# Editing a nanobody against an MXAN-0049 immunity protein

The target is an Immunity MXAN-0049 protein domain-containing protein from Flavobacteriaceae.

Target sequence, possibly a single domain: MKYYLIGRSDDLKTIGHDPQTTLKKGYNPRINGLYQVKHYEFPNFLPELKLELHKDAIPTDYLYSMVGFGMMTVSEKMKEVLQNHLLPKHHFYPIEVFHKKKTLKYFWLHFIVDDFWSLLDKEKSFGEIKEMTDPVTWAVKRKVSIESKEQIRKIQFPEEYVKNEILTIGQITMKEEFPKYDLYQIGCINHTSIISEKLKNALLEKGLTGFSLQPANKFKINQ

Starting nanobody, numbered sequentially like the target: QVKLEESGGGLVQAGGSLRLSCAASGSIFFIDAMGWFRQAPGKEREFVADIAWKTGSTYYADSVKGRFTIYRDNYKNTVYLQMNSLKPEDTAVYYCNALNLDFHYEYWGQGTQVTVSS

The two are predicted to dock like this:
């Protein structure tokens, strides 16, 4: 099965302004809000998010909103497409997007993919340290084995920052037992949302906007 | 990892002032917000004030608005809480907090005691 990376669009003709949104003045992210919603568990309260769309921004179906990993901000149309597909455990929270004194209805999607680390094929997965060789070029310096979440976290967030080096995905391979969804959050190094070809085609057929798609060539599930 | 070191607590009379400091070290590049919580004996820890690291936007609990001011020094990676017009109900252990939104890592200091006598 083919998979695709999904992220926000950076095409200014599509989004109008970058960033499309900021936190609404008067909204407090510490009161049932953005700062209290953890990516690995669902909150025991109804989360609130209030966003201001920039005056020049276009209200697309996938909306930039600074929500964390395992989360998206989507239009009602995009929510309906997602709900017709096989998703991991998830919630859609209605949120407010303010634009030119009007309120637009959007949804904060939060989803959790259980057992990622336990189902990672460590023998077929690896990271890469890349070094900046000129202002626009990053070359692989060395491969990094993936031993544990802690080991990768220490490399990713070192006590002393190494200028001009970054940790990236070399290959993420999941064991055969990995659940078959149409949407994943793939963590450990890059926290990237991945969709099935079926879901990608459904999003495009509906003419939905605001996301970017790239083949997920560095992600697979053992057969 | 992120390490947080608090200072500035103590004993003060009602109507007085204190300034708390929290210095962050380690992998601080990925901190999105820093702030203060407090916990009085027998009560749950409660939010006091927060500052968004990149934008400088500040947020306050209603009980401290107008009396407390949070601000930062990016060169020292330090957040300050200026507490004015202190009341006995402000008596608590004050904890520094740092938040990474993408991974939802929260880091906590060990706390500093603030005691406001009548």
């Amino acid at each position: 099965m083919k998979y695709y990376l999904i992220g926000r669009s950076d095409d200014l003709k599509t989004i109008g302004h970058d960033p499309q949104t900021t936190l609404k003045k008067g909204y407090n992210p510490r009161i049932n809000g953005l700062y209290q919603v953890k990516h690995y568990e669902f909150p025991n309260f109804l989360p609130e998010l209030k966003l201001e769309l920039h005056k020049d921004a276009i209200p697309t179906d996938y909306l930039y909103s600074m929500v964390g990993f395992g989360m998206m901000t989507v239009s009602e149309k995009m929510k309906e497409v997602l709900q017709n597909h096989l998703l991991p455990k998830h919630h859609f929270y209605p949120i407010e997007v303010f634009h030119k004194k009007k309120t637009l209805k959007y949804f904060w999607l939060h989803f959790i993919v259980d057992d990622f680390w336990s189902l990672l094929d460590k023998e077929k997965s690896f990271g890469e340290i890349k070094e900046m060789t000129d202002p626009v070029t990053w070359a692989v310096k060395r491969k990094v084995s993936i031993e544990s979440k802690e080991q990768i976290r220490k490399i990713q967030f070192p006590e002393e920052y190494v200028k001009n080096e970054i940790l990236t995905i070399g290959q993420i391979t999941m064991k055969e037992e990995f659940p078959k969804y149409d949407l994943y959050q793939i963590g450990c190094i890059n926290h990237t949302s991945i969709i099935s070809e079926k879901l990608k085609n459904a999003l495009l057929e509906k003419g939905l906007t605001g996301f970017s798609l790239q083949p997920a060539n560095k992600f697979k599930i053992n057969q | 990892q992120v390490k947080l070191e608090e200072s500035g607590g103590g004993l003060v009379q009602a109507g007085g002032s204190l300034r708390l400091s929290c210095a962050a070290s380690g992998s601080i590049f990925f901190i999105d917000a820093m702030g203060w919580f407090r916990q009085a004996p027998g009560k749950e820890r409660e939010f006091v004030a927060d500052i968004a690291w990149k934008t400088g936007s500040t947020y306050y609990a209603d009980s401290v608005k107008g009396r407390f001011t949070i601000y930062r020094d990016n060169y020292k990676n330090t957040v300050y809480l200026q507490m004015n017009s202190l009341k006995p109900e402000d008596t608590a252990v004050y904890y520094c907090n740092a938040l990474n939104l993408d991974f939802h890592y929260e880091y906590w200091g060990q706390g500093t005691q603030v005691t406001v006598s009548s």

All structures and binding outcomes here are computed predictions, not measurements.

## Trial 1

Q: What does A33S/Y59A/L99P/Y105F do to the starting design?

A: Predicted affinity falls. Originally, binder Ala33 and Leu99 rest against target Tyr35, binder Tyr59 against target Asn28 and Pro29, and binder Tyr105 against target Arg153 and Phe157. The variant cannot be placed reliably, so harm from removing a ring or inserting a rigid proline is only an inference.

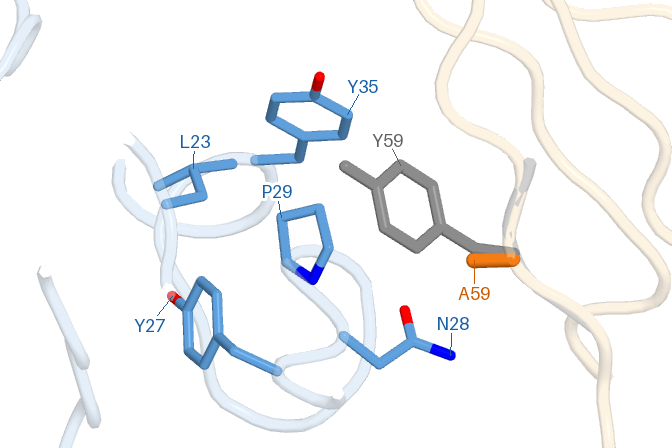
Y59A overlaid on the earlier pose near target Asn28 and Pro29, with the old side chain gray, the new one orange and target residues blue. Each close-up shows one of several predicted models, with close polar atoms joined by dashes; the discussion ignores those that don't recur across predictions.

## Trial 2

Q: How does S27T/A33K/N97R/D102G compare with the start?

A: It ranks far lower, with no dependable pose. Binder Asn97 originally hydrogen-bonds to target Arg30, which an arginine could repel. Lysine may also crowd target Tyr35, while glycine removes the side chain beside target Phe69.

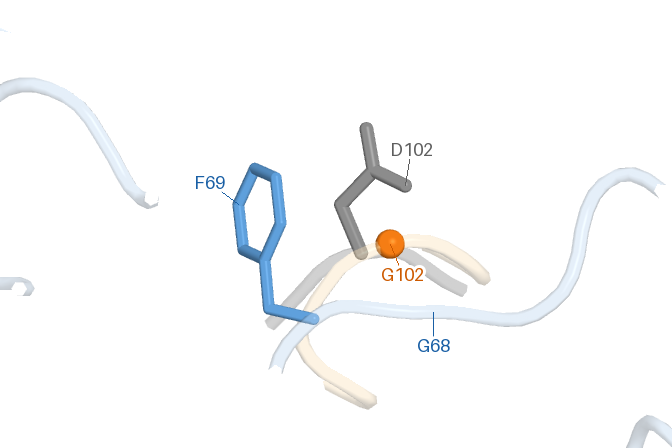
D102G overlaid on the earlier pose, beside target Gly68 and Phe69.

## Trial 3

Q: What happens with F30S/D102Y, in CDR1 and CDR3?

A: Computed binding goes up, and this becomes the running best. Binder Ser30 gives up the phenylalanine's contact with target Phe157. However, where binder Asp102 meets only target Phe69, tyrosine lies against target Gly68, Phe69 and His191. It also forms a backbone-to-backbone hydrogen bond with Phe69 and bonds to the backbone of His191. This fuller fit probably explains the gain, though neither edit is tested alone.

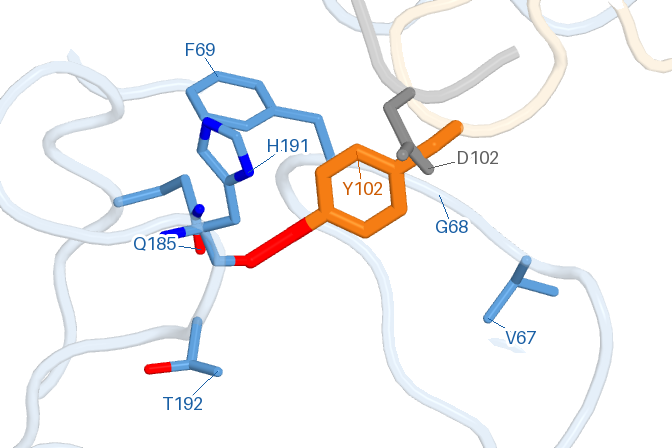
D102Y among target Gly68, Phe69 and His191.

## Trial 4

Q: With F30S/D102Y carried forward, what does S27G/Y59I/L101Y/F103P bring?

A: A large predicted loss, and an uncertain placement. In the running best, binder Leu101 touches target Leu34 and Tyr35. Binder Phe103 sits among target Phe69, Phe157 and His191, with a backbone hydrogen bond to target His39. Proline lacks both the aromatic ring and a backbone NH, so it could disrupt either interaction.

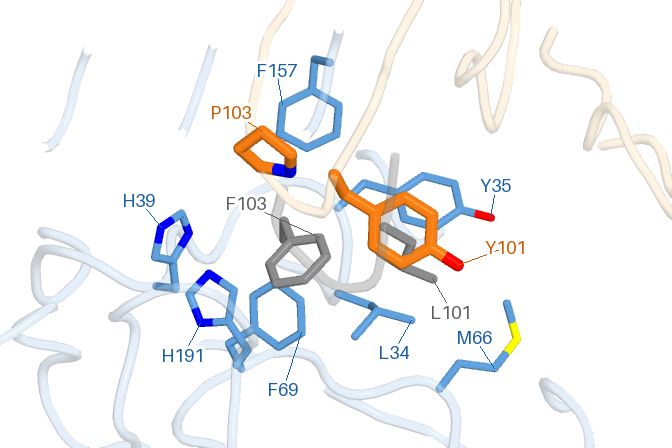
L101Y/F103P near target Leu34, Tyr35, His39 and His191.

## Trial 5

Q: How does the design respond to N97D/L99F/F103R/Y105F, all in CDR3?

A: Predicted affinity falls sharply, and no convincing complex emerges. Arginine puts a charge where binder Phe103 has aromatic neighbours, and Y105F removes the hydroxyl from a residue that hydrogen-bonds to target Arg153. Binder Asp97 might suit target Arg30, but any benefit is hidden in this combination.

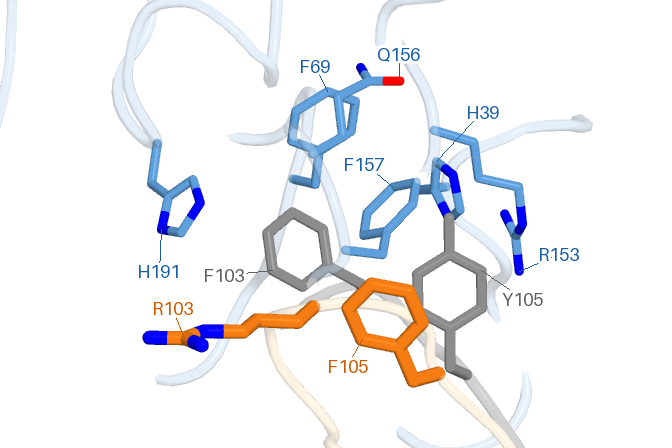
F103R/Y105F overlaid on the earlier pose, near target Phe69, Arg153, Phe157 and His191.

## Trial 6

Q: Where does S27Y/N97Q/Y102L/H104Y rank?

A: Lower than the running best. Binder Tyr27 reaches target Pro158, binder Tyr104 spreads along target Tyr35 to Lys38, and binder Gln97 keeps the hydrogen bond to target Arg30. Binder Leu102 retains tyrosine's packing partners but loses the bond to target His191, and binder Asp50 stops packing against Arg30. These losses may outweigh the added contacts.

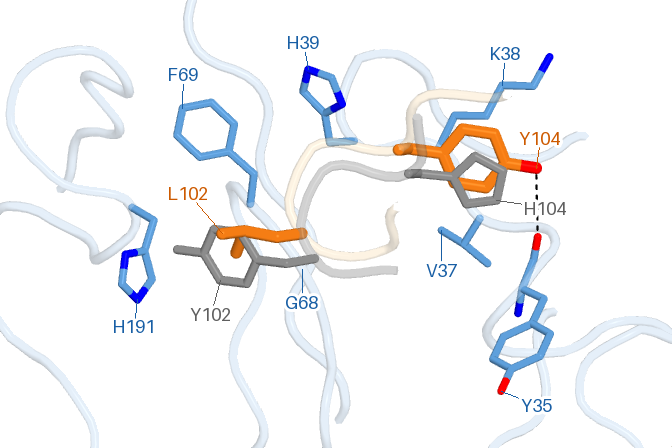
Y102L/H104Y with target Tyr35, Lys38, Phe69 and His191.

## Trial 7

Q: What is the effect of A33V/F103Y?

A: The predicted effect is negative. Both residues keep their partners, and binder Tyr103 adds a hydrogen bond to target His191. Elsewhere, target Arg30 loses its packing with binder Asp50 and its bond to binder Asn97, and binder Gln1 leaves target Glu159. The extra bulk may shift the nanobody enough to disturb distant contacts.

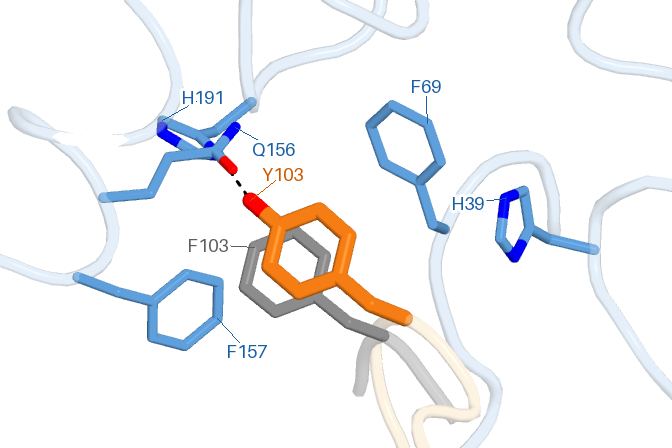
F103Y amid target His39, Phe69, Phe157 and His191.

## Trial 8

Q: Which way does S27N/L101I/H104S/Y105W move the design?

A: Predicted affinity rises, giving a new running best. Binder His104 lies against target Gln36 and Lys38 and bonds to the backbone of target Val37. Serine instead meets target Lys38 and Tyr40 and bonds to the backbone of target His39. Binder Glu106 gains a salt bridge to Lys38, perhaps because its smaller neighbour leaves room.

Binder Ile101 stays against target Leu34 and Tyr35, and binder Trp105 against target Phe157, without tyrosine's bond to target Arg153. Binder Asn27 has no stable partner, and binder Gln1 loses its contact. No single edit can be credited.

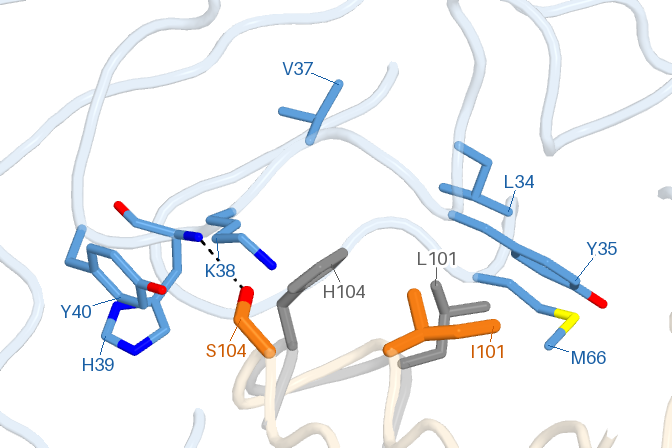
L101I/H104S beside target Leu34, Tyr35, Lys38, His39 and Tyr40.

## Trial 9

Q: With those edits also carried forward, how does D50L/Y59R/L99P/Y102F fare?

A: It ranks far lower, and the nanobody docks differently. Binder Leu50 and Arg59 move to target Phe157, binder Pro99 has no lasting contact, and binder Phe102 lands on target Ile189, Asn190 and Thr192. Leucine cannot reproduce the salt bridge from binder Asp50 to target Arg30, which may help set the original orientation.

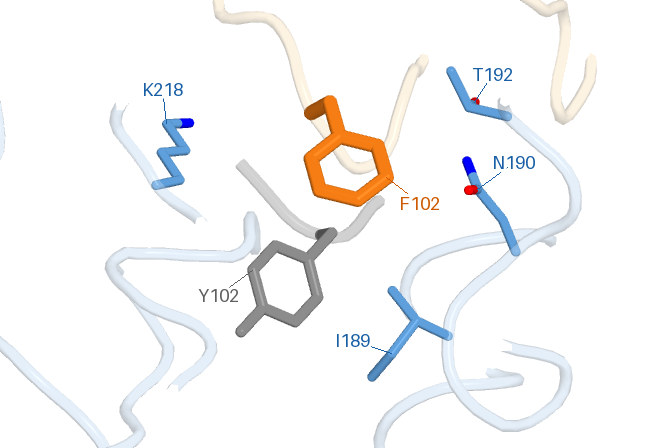
Y102F near target Ile189, Asn190, Thr192 and Lys218, with the old binder overlaid on the variant's pose.

## Trial 10

Q: What follows from A33P/D50I, in CDR1 and CDR2?

A: Computed binding goes down steeply, leaving the pose unresolved. Binder Ala33 and Asp50 both touch target Tyr35 in the running best. Again a hydrocarbon replaces the acid paired with target Arg30, although proline could also distort CDR1.

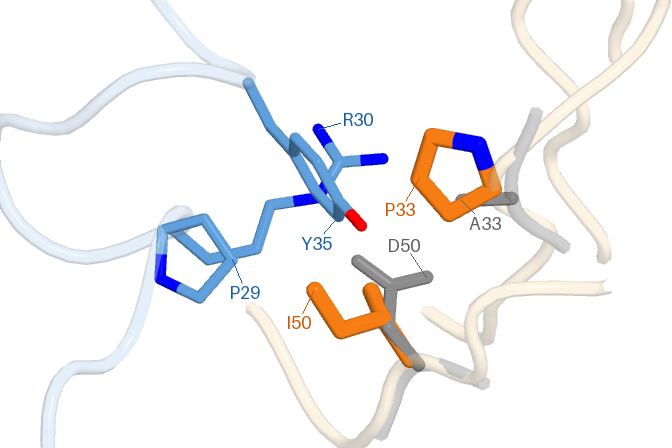
A33P/D50I overlaid on the earlier pose, near target Pro29, Arg30 and Tyr35.

## Trial 11

Q: What about L99N/Y102T?

A: The predicted loss is large, with no trustworthy pose to inspect. Asparagine is a polar substitute for binder Leu99 against target Tyr35, and threonine is probably too short to span target Gly68, Phe69 and His191 as binder Tyr102 does.

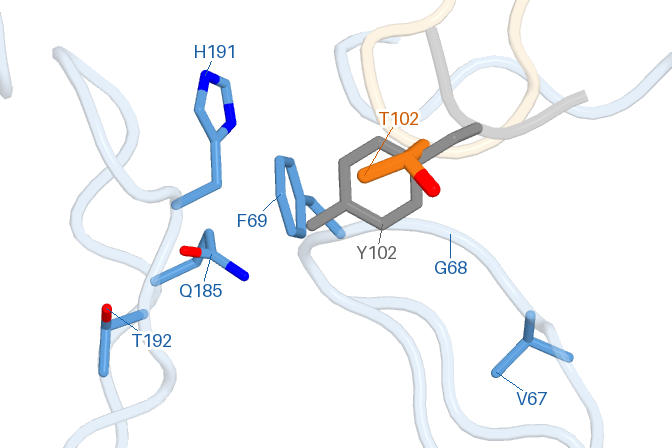
Y102T near target Gly68, Phe69 and His191.

## Trial 12

Q: How does A52K/Y59T/Y102R/S104G compare with the running best?

A: It ranks much lower and cannot be docked with confidence. Binder Ala52 only grazes target Tyr35, but lysine may be too long for that space. The binder also loses the contacting rings of Tyr59 and Tyr102 and the Ser104 side chain, so several causes are plausible.

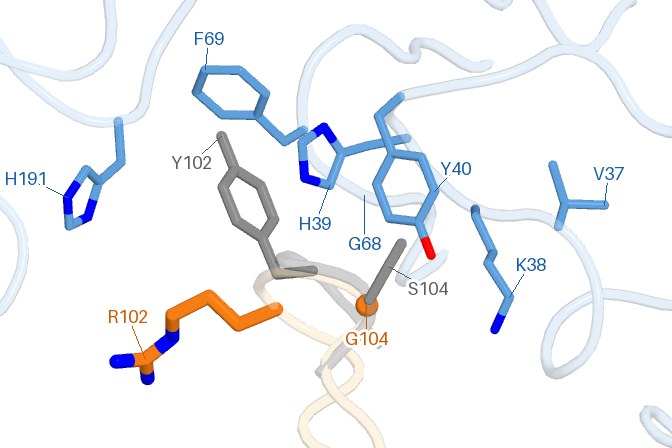
Y102R/S104G overlaid on the earlier pose, near target Lys38, His39, Phe69 and His191.

## Trial 13

Q: What does the pair A52K/Y102L do?

A: The predicted effect is strongly negative, and the placement is unreliable. Binder Leu102 still fits against target Phe69 in trial 6, where the loss is milder. That casts suspicion on binder Lys52 near target Tyr35, though the two designs differ elsewhere too.

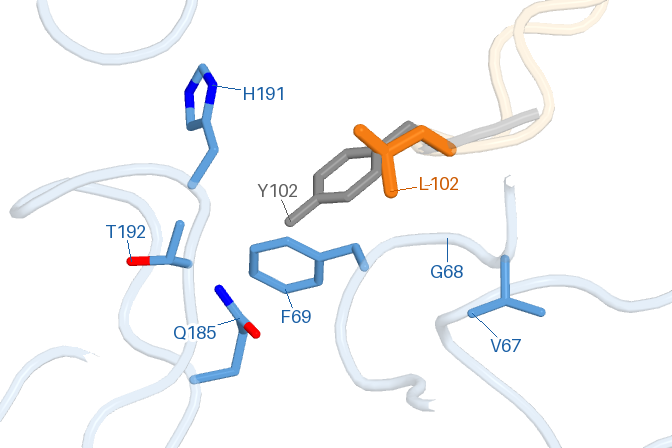
Y102L overlaid on the earlier pose, beside target Gly68, Phe69 and His191.

## Trial 14

Q: What comes of the adjacent edits S104W/W105M?

A: Predicted affinity falls. Binder Met105 keeps the contact with target Phe157. Binder Trp104 covers more of the target than serine does, but loses the hydrogen bond to target His39, while binder Glu106 loses its salt bridges to target Arg30 and Lys38. Broader packing seems a poor exchange for these polar links.

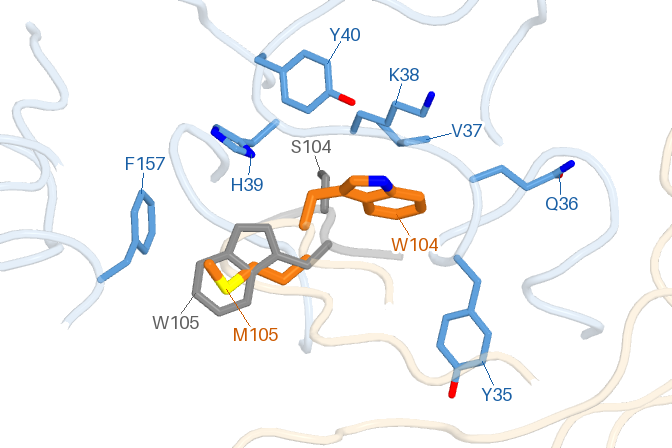
S104W/W105M with target Tyr35 through Tyr40 and Phe157.

## Trial 15

Q: Where does A33G/I101F/S104D/W105E leave the design?

A: Far lower in rank, with no settled pose. Glycine removes the methyl group facing target Tyr35, and phenylalanine may overfill the place of binder Ile101 by target Leu34. Aspartate might pair with target Lys38, but glutamate seems ill suited to replace tryptophan against target Phe157.

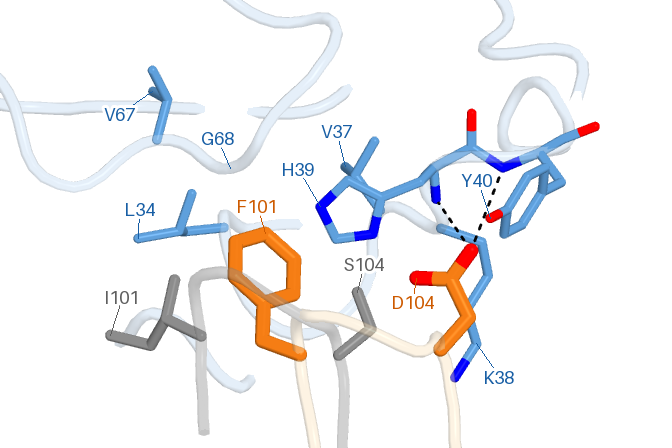
I101F/S104D near target Leu34, Lys38, His39 and Tyr40.

## Trial 16

Q: What happens when Y59G/Y102M replaces two tyrosines?

A: Computed binding goes down sharply. Binder Gly59 loses hold of target Asn28 and Pro29, and the backbone hydrogen bond from binder Tyr60 to Asn28 disappears. Binder Met102 keeps target Gly68 and Phe69 but loses target His191, and binder Asp50 parts from target Tyr35. Separate patches lose contacts together, so the cost cannot be assigned to either edit.

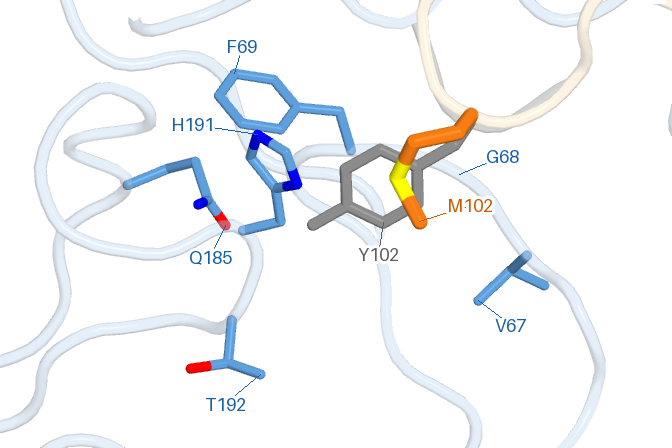
Y102M beside target Gly68, Phe69 and His191.

## Trial 17

Q: What results from Y59E/F103V?

A: A large predicted loss, without a reliable model of the complex. Glutamate offers no flat ring for target Asn28 and Pro29, and valine may not reach target His191 as binder Phe103 does.

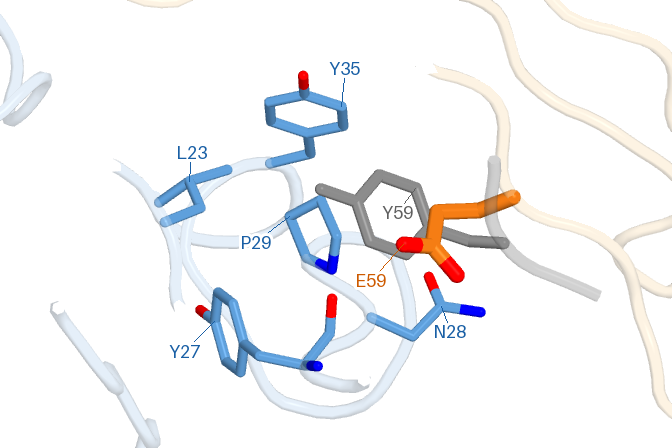
Y59E near target Tyr27, Asn28 and Pro29.

## What this target wants

The overall best comes from trial 8 and carries S27N/F30S/L101I/D102Y/H104S/Y105W. It ranks far higher than the start, and its interface is predicted with moderate confidence.

Final sequence: QVKLEESGGGLVQAGGSLRLSCAASGNIFSIDAMGWFRQAPGKEREFVADIAWKTGSTYYADSVKGRFTIYRDNYKNTVYLQMNSLKPEDTAVYYCNALNIYFSWEYWGQGTQVTVSS

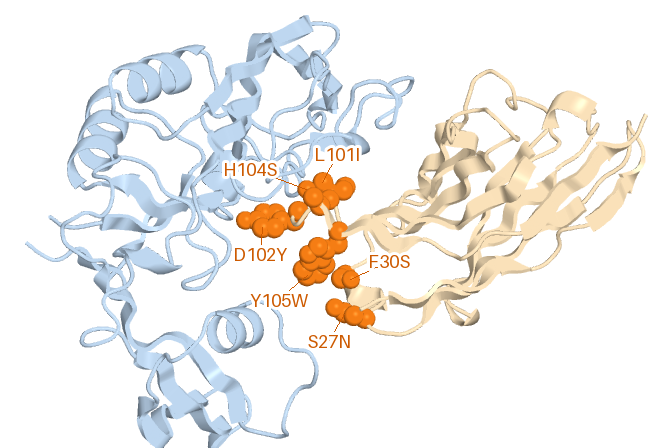
The whole final complex, with the target pale blue, the binder pale orange and side chains that differ from the start as orange spheres.

The predictions favor a CDR3 that combines hydrophobic packing with hydrogen bonds to the target's backbone. Binder Tyr102 spans target Gly68, Phe69 and His191, binder Phe103 meets target His39 and His191, and binder Trp105 covers target Phe157. At binder position 104, small, polar serine appears preferable to a bulky ring.

Target Tyr35 is best served by compact aliphatic partners, here binder Ala33, Leu99 and Ile101. Target Arg30 takes salt bridges from binder Asp50 and Glu106, a hydrogen bond from binder Asn97, and packing from the binder's framework residues Phe37 and Phe47. Glu106 also pairs with target Lys38, while binder Tyr59 supplies a ring for target Asn28 and Pro29.

The predictions disfavor binders that lose the acid at 50 or the rings at 59, 102 and 103, put lysine at 52, or introduce proline at 33, 99 or 103. Because every trial combines edits, these preferences remain inferences. Across them, the favored designs add contacts while preserving the polar network around target Arg30.